# Designing a nanobody against ThiS

The target is the thiamine biosynthesis protein ThiS from Streptomycetaceae.

Target sequence: MTSTVPTRRGPQEGPVRVSVNGEPRLVPPGLSLAALVADLTTASCGVAAALNEAVVPRGQWETTVLGDGDRVEVLTAVQGG

Starting nanobody, numbered sequentially along the chain: QVQLQESGGGLVQAGGSLRLSCAASGRTSSIKSVGWFRQAPGKEREFVATVSLTFDLRVYADFVKGRFTLSRDNAKNMVYLQMNSLKPEDTAVYYCGASRRNFIGDGPEGYDYWGQGTQVTVSS

In silico complex, binder last:
């Protein structure tokens, strides 16, 4: 079940809406890809991330800022259970 | 393992106020977000408000229109929902939920733990 979340839609001072592996998420404005990935996994290696279908090298995660409508895919080398 | 307990519900006349509390116990250091949902008889559980505890990101449902305010007391592991200007259509069981993630959506699927609910009844 999906509910509609009303957010302020004026100047982009409210939460930013992204998707992570197809699931909607609400993040603060200015959040980096690095911070988002750290919320998803504690793994220090074997993690890849793509933004809008383009792979983002690990060294760029901290400088990559998420925007409204961004699609993030996070993959780990660990086999899921 | 985390346990959540809501309190503060009750009967109030339209225009009145209530403050709901969500008390967390157990391994509370794992909680990154807390949210409030409500469910009226015959309806689906509806998003009310959420806060990301690390980032203090607060999101409210549109029907709230400034009437409800989230606050928290980290020392007591408490999150509060101050509800003002209550209307009969606010009548519902209110549930708090908690997530181990900072960044979740506005749906119930993002929450790992739920309380048992507290009844709010607003008479006209």
């Amino acid at each position: 079940m999906t509910s509609t979340v009303p957010t302020r839609r004026g100047p982009q001072e409210g939460p930013v809406r992204v998707s992570v592996n197809g699931e909607p998420r609400l993040v603060p404005p200015g959040l980096s890809l690095a911070a988002l990935v750290a919320d998803l996994t504690t793994a220090s290696c074997g993690v890849a991330a793509a933004l809008n279908e383009a792979v983002v090298p690990r060294g760029q995660w901290e400088t990559t800022v998420l925007g409204d409508g961004d699609r993030v895919e996070v993959l780990t080398a660990v086999q899921g259970g | 393992q985390v346990q959540l307990q809501e309190s503060g519900g009750g009967l109030v006349q339209a225009g009145g106020s209530l403050r709901l509390s969500c008390a967390a116990s157990g391994r509370t250091s794992s909680i990154k977000s807390v949210g409030w949902f409500r469910q009226a008889p015959g309806k689906e559980r509806e998003f009310v408000a959420t806060v990301s505890l690390t980032f203090d990101l607060r999101v409210y449902a549109d029907f709230v229109k400034g009437r409800f305010t989230l606050s928290r007391d980290n020392a007591k592991n408490m999150v509060y929902l101050q509800m003002n200007s209550l209307k009969p259509e606010d009548t519902a069981v209110y549930y708090c939920g908690a997530s181990r993630r900072n960044f979740i959506g506005d749906g119930p699927e993002g929450y790992d733990y739920w309380g048992q609910g507290t009844q709010v009844t607003v008479s006209s």

All structures and binding outcomes here are computer predictions, and none has been measured.

Variant 1. F103M is predicted to weaken binding sharply relative to the starting nanobody, our first reference. The binder's Phe103, in CDR3, lies against target Val27, Pro28, Leu31, Leu36 and Asp39, and its backbone hydrogen-bonds to Arg25 and Asp39. With methionine, no reliable binding mode emerges. In these surroundings, the rigid ring may be what anchors the loop.

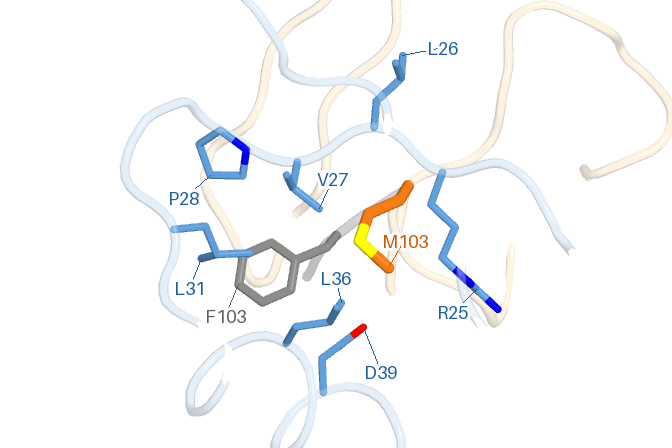
F103M near target Val27, Leu31, Leu36 and Asp39, with the old side chain gray, the new one orange and target residues blue. These views use one predicted model apiece and draw its polar contacts as dashes; a bond that most other predictions lack is treated as absent in the text.

Variant 2. With F55Y, predicted affinity rises. Phe55, in CDR2, touches only target Leu31, while tyrosine also reaches Pro28. Aromatic rings sit well against proline, so the wider contact plausibly explains the gain. This variant becomes the reference.

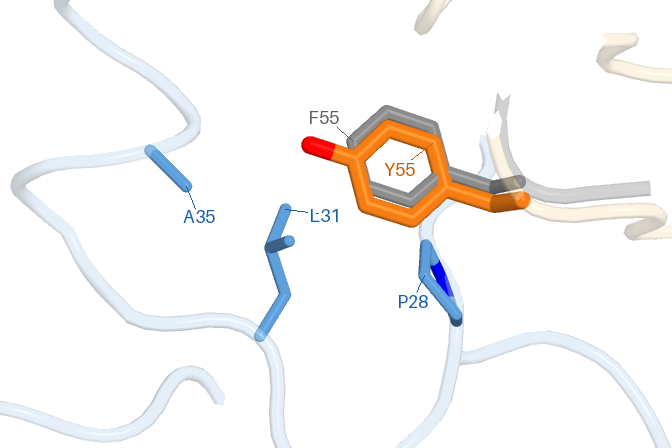
F55Y beside target Pro28, Leu31 and Ala35.

Variant 3. N102F+G105S+E109S sends computed binding far down, leaving the complex without a dependable arrangement. In the reference, Asn102 hydrogen-bonds to target Asp39, Gly105 bonds backbone to backbone with target Pro24, and Glu109 sits near the like-charged target Glu23. Phenylalanine cannot hydrogen-bond through its side chain, and serine is less flexible than glycine. Either cost could outweigh the relief of charge repulsion, but the effects cannot be separated.

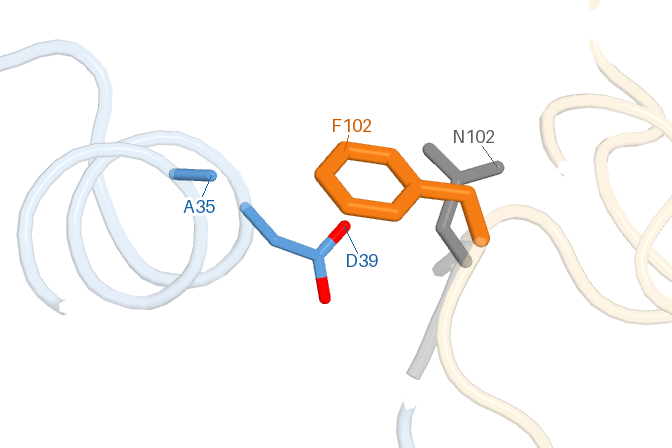
N102F near target Ala35 and Asp39.

Variant 4. F103M, now made alongside Tyr55, again lowers predicted affinity steeply. The model finds no convincing placement once the ring spanning target Val27, Leu31 and Leu36 is gone. Tyr55 evidently does not compensate.

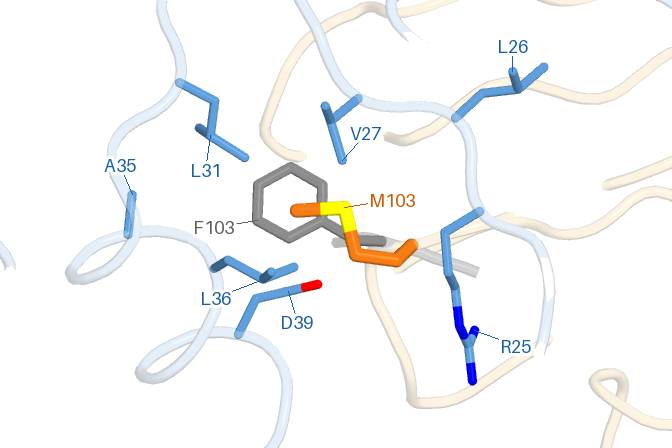
F103M among target Arg25, Val27, Leu31, Leu36 and Asp39.

Variant 5. R101Y+F103R+I104T is predicted to weaken binding greatly, and the docking becomes uncertain. In the reference, Arg101 hydrogen-bonds to the backbone of target Asp39 and Leu40 despite lying near the positive Arg25, and Ile104 pairs its backbone with target Leu26. Placing a charge in the largely hydrophobic site of Phe103 is a likely liability, though no change is tested alone here.

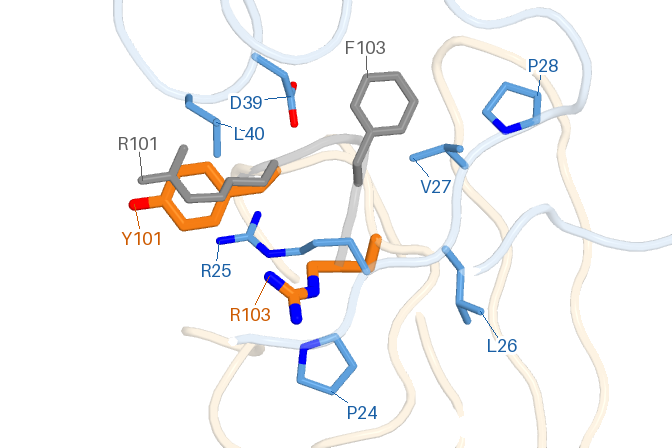
F103R and R101Y, laid onto the reference pose, near target Arg25, Val27, Asp39 and Leu40.

Variant 6. Computed binding goes up with L57F. Leu57, in CDR2, rests on target Pro15, Val27 and Pro28, and phenylalanine keeps these partners while adding Leu26. The broader ring seems to cover this nonpolar surface better, even though the binder's Tyr55 loses touch with Pro28. Phe57 is carried forward.

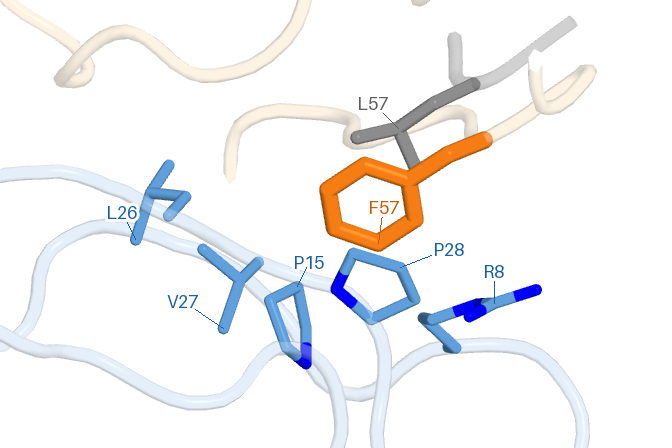
L57F against target Pro15, Leu26, Val27 and Pro28.

Variant 7. Y55W+R101Y+F103M is predicted to strengthen binding. Where Tyr55 meets only target Leu31, tryptophan also covers Val27, Pro28 and Asp39. Tyr101 gives up the arginine's hydrogen bonds, but lies against Asp39 and Leu40 and removes the positive charge near Arg25. Met103 leaves Val27, Pro28 and Leu31 and reaches Val20, Arg25 and Leu40, while staying on Leu36 and Asp39. The binder's Asn102 and Ile104 also gain packing against Asp39 and Leu26, respectively.

Why is methionine tolerated now, unlike in variants 1 and 4? One reading is that Trp55 takes over the surface Phe103 vacates, freeing the flexible methionine to settle elsewhere. The gain belongs to the combination, which becomes the reference.

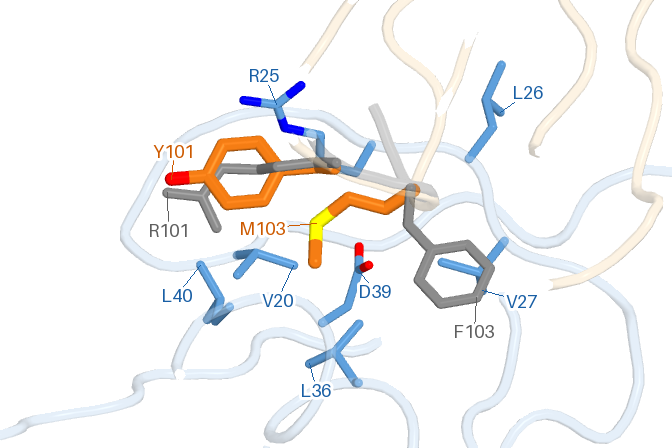
F103M and R101Y near target Val20, Arg25, Leu36, Asp39 and Leu40.

Variant 8. Predicted affinity falls a long way with W55F. The smaller ring keeps target Pro28, Leu31 and Asp39 but loses Val27. The binder's Met103 picks up Val27, while Asn102 stops packing against Asp39. This single change shows that tryptophan matters here, perhaps because its size keeps the neighboring CDR3 residues seated.

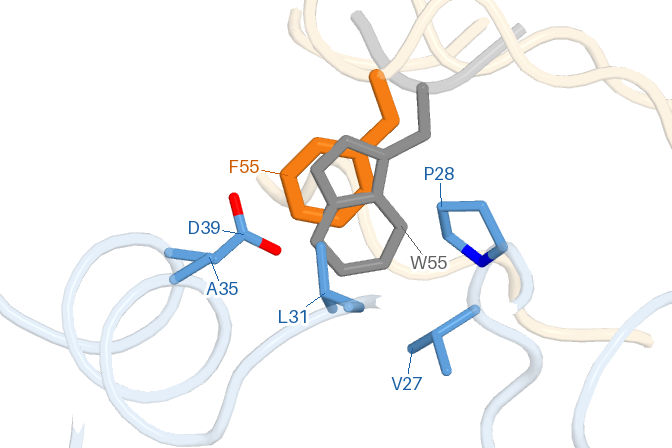
W55F beside target Val27, Pro28, Leu31 and Asp39.

Variant 9. R58N+Y101W+D106V lowers computed binding. Position 58 has no lasting contact with the target as either residue, and Val106 lies against target Leu26 just as Asp106 does. Trp101 keeps Asp39 and Leu40 and adds Arg25. These contacts do not explain the decline, and the reference stands.

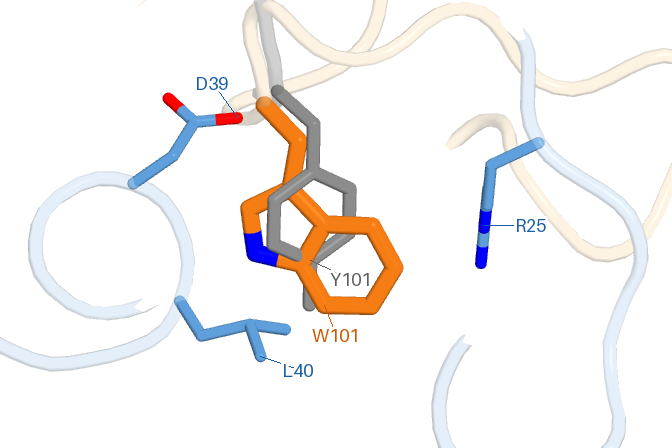
Y101W near target Arg25, Asp39 and Leu40.

Variant 10. M103N is predicted to weaken binding severely. Met103 nestles among target Val20, Arg25, Leu36, Asp39 and Leu40, whereas asparagine holds no stable contact and the nanobody docks differently. A short, polar amide is probably a poor match for this mostly hydrophobic site.

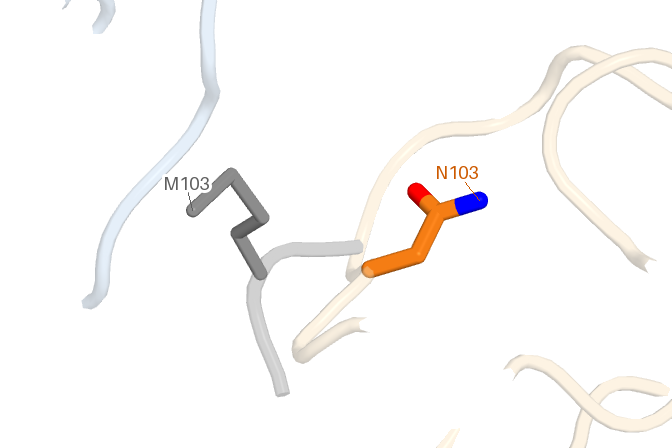
M103N, with the old binder laid onto the new pose and no target residue close enough to draw.

Variant 11. With Y101R+N102Y+M103I, computed binding goes down heavily. Arg101 brings positive charge back near target Arg25 and loses the tyrosine's packing on Asp39 and Leu40. Tyr102 keeps the backbone hydrogen bond to Asp39 but not the side-chain one. Ile103 touches Leu31, Leu36 and Asp39, yet misses Val20 and Leu40. The binder's Trp55 also slips off Val27 and Asp39, and Ile104 loses its packing on Leu26, so the cost may be shared widely.

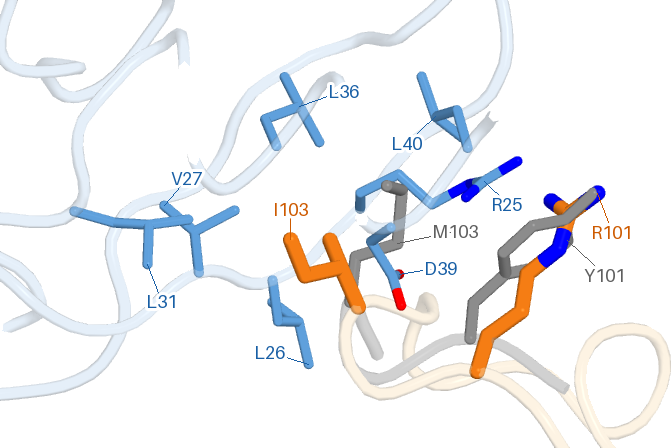
M103I and Y101R near target Arg25, Leu31, Leu36, Asp39 and Leu40.

Variant 12. F57G brings a large fall in predicted affinity, and no trustworthy complex forms. Glycine offers nothing to replace the ring over target Pro15, Leu26, Val27 and Pro28, and may loosen CDR2 as well. Together with variant 6, this suggests that the patch rewards hydrophobic bulk.

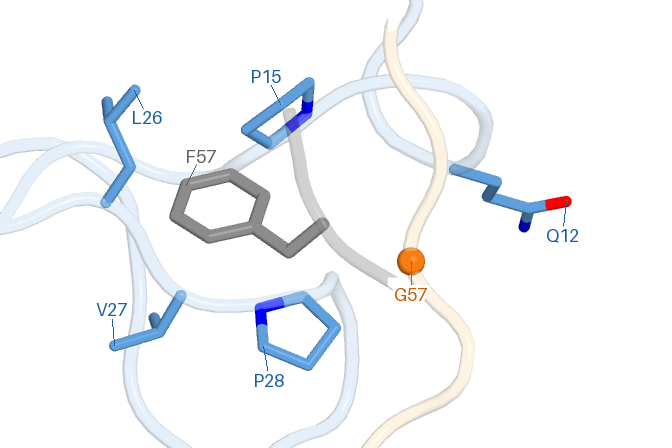
F57G near target Pro15, Leu26, Val27 and Pro28.

Variant 13. I104T is predicted to weaken binding. Threonine preserves the backbone hydrogen bond with target Leu26 but loses isoleucine's packing against it, and the binder's Asn102 no longer packs against Asp39. Both residues are beta-branched, so the smaller size and greater polarity of threonine are the likely causes.

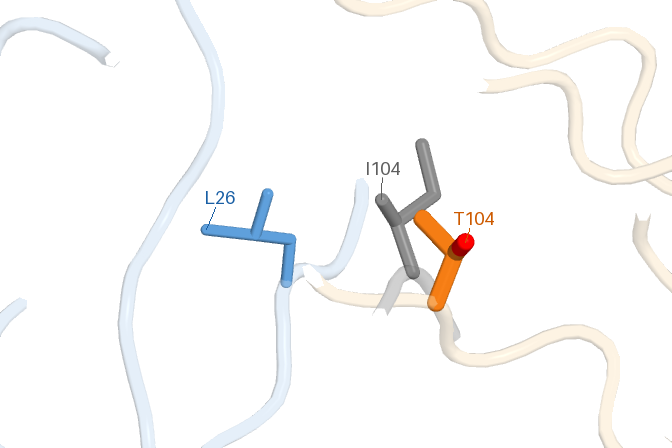
I104T beside target Leu26.

Variant 14. Computed binding drops steeply with F57I+Y101I+G110E. Ile57 retains target Pro15, Val27 and Pro28 but loses Leu26. Ile101 only grazes Arg25 and Asp39, in place of the tyrosine's packing on Asp39 and Leu40, and the binder's Asn102 loses its packing on Asp39. Glu110 forms a salt bridge with Arg25, which glycine hardly reaches. Whatever that bridge contributes, it apparently cannot offset the loss of both rings.

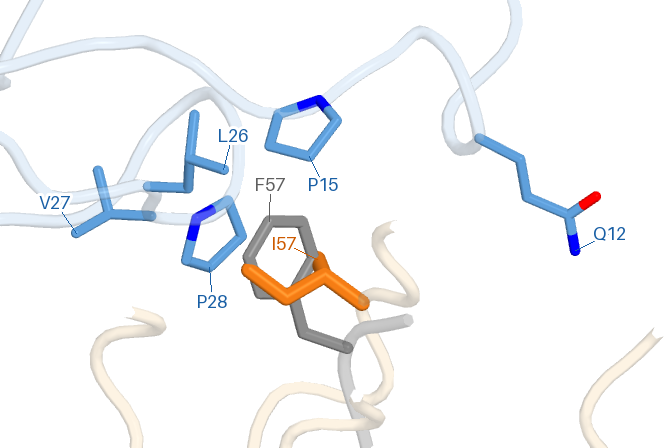
F57I near target Pro15, Leu26, Val27 and Pro28.

Variant 15. For W55Y+F57M+M103F, predicted affinity falls sharply. Tyr55 keeps only target Pro28 and Leu31, while Met57 touches the same residues as Phe57. Phe103 returns to Val27, Pro28 and Leu31, abandoning Val20 and Leu40, and the binder's Asn102 and Ile104 lose the packing gained in variant 7. This fits the idea that positions 55 and 103 work together, although Met57 may also contribute.

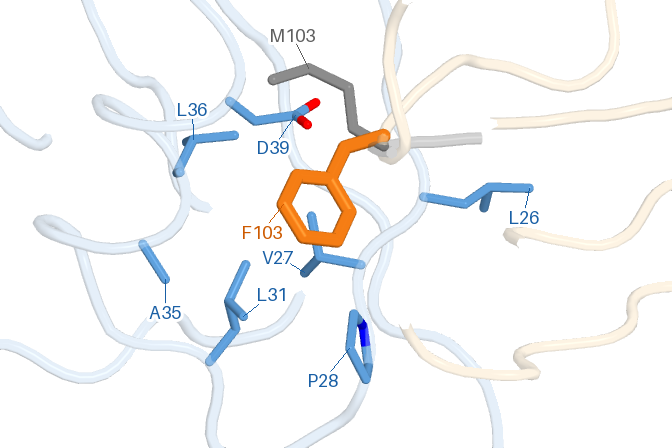
M103F among target Val27, Pro28, Leu31, Leu36 and Asp39.

Variant 16. S33A leaves computed binding essentially unchanged. Neither serine nor alanine at this CDR1 position makes a persistent contact with the target, so the hydroxyl appears dispensable. The change is not kept.

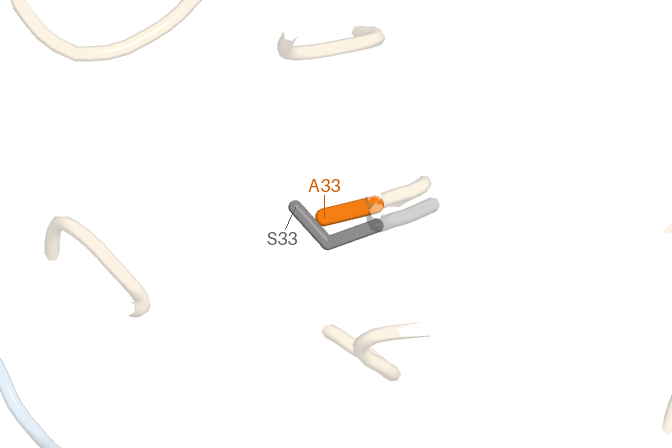
S33A, with no target residue close enough to draw.

The best design overall is variant 7, which differs from the start by F55W+L57F+R101Y+F103M. Its predicted affinity is far higher than the starting nanobody's, and its interface is modelled with confidence.

Final sequence: QVQLQESGGGLVQAGGSLRLSCAASGRTSSIKSVGWFRQAPGKEREFVATVSLTWDFRVYADFVKGRFTLSRDNAKNMVYLQMNSLKPEDTAVYYCGASRYNMIGDGPEGYDYWGQGTQVTVSS

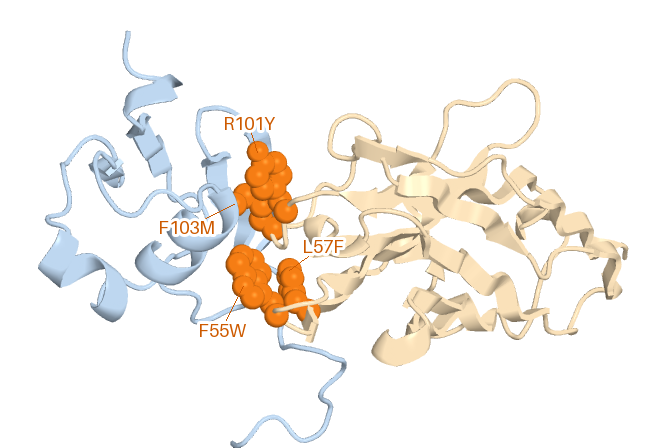
The final complex, with the target pale blue, the binder pale orange and side chains that differ from the start as orange spheres.

For this target, the predictions favor broad hydrophobic coverage by CDR2 and CDR3. In CDR2, they favor tryptophan at 55, over target Val27, Pro28 and Leu31, and phenylalanine at 57, over Pro15 and Leu26 through Pro28, with the binder's Val59 alongside. Position 103 needs a sizeable nonpolar side chain matched to its neighbors: methionine reaches target Val20, Leu36 and Leu40 in the company of Trp55, Phe57 and Tyr101, but fares badly as a lone replacement for phenylalanine.

The favored CDR3 also places an uncharged tyrosine at 101 against target Asp39 and Leu40, keeps Asn102 hydrogen-bonded to Asp39, and uses Ile104 for both backbone pairing and packing with Leu26. The predictions argue against smaller side chains at 55 or 57, polar ones at 103 or 104 and, less certainly, positive charge near target Arg25.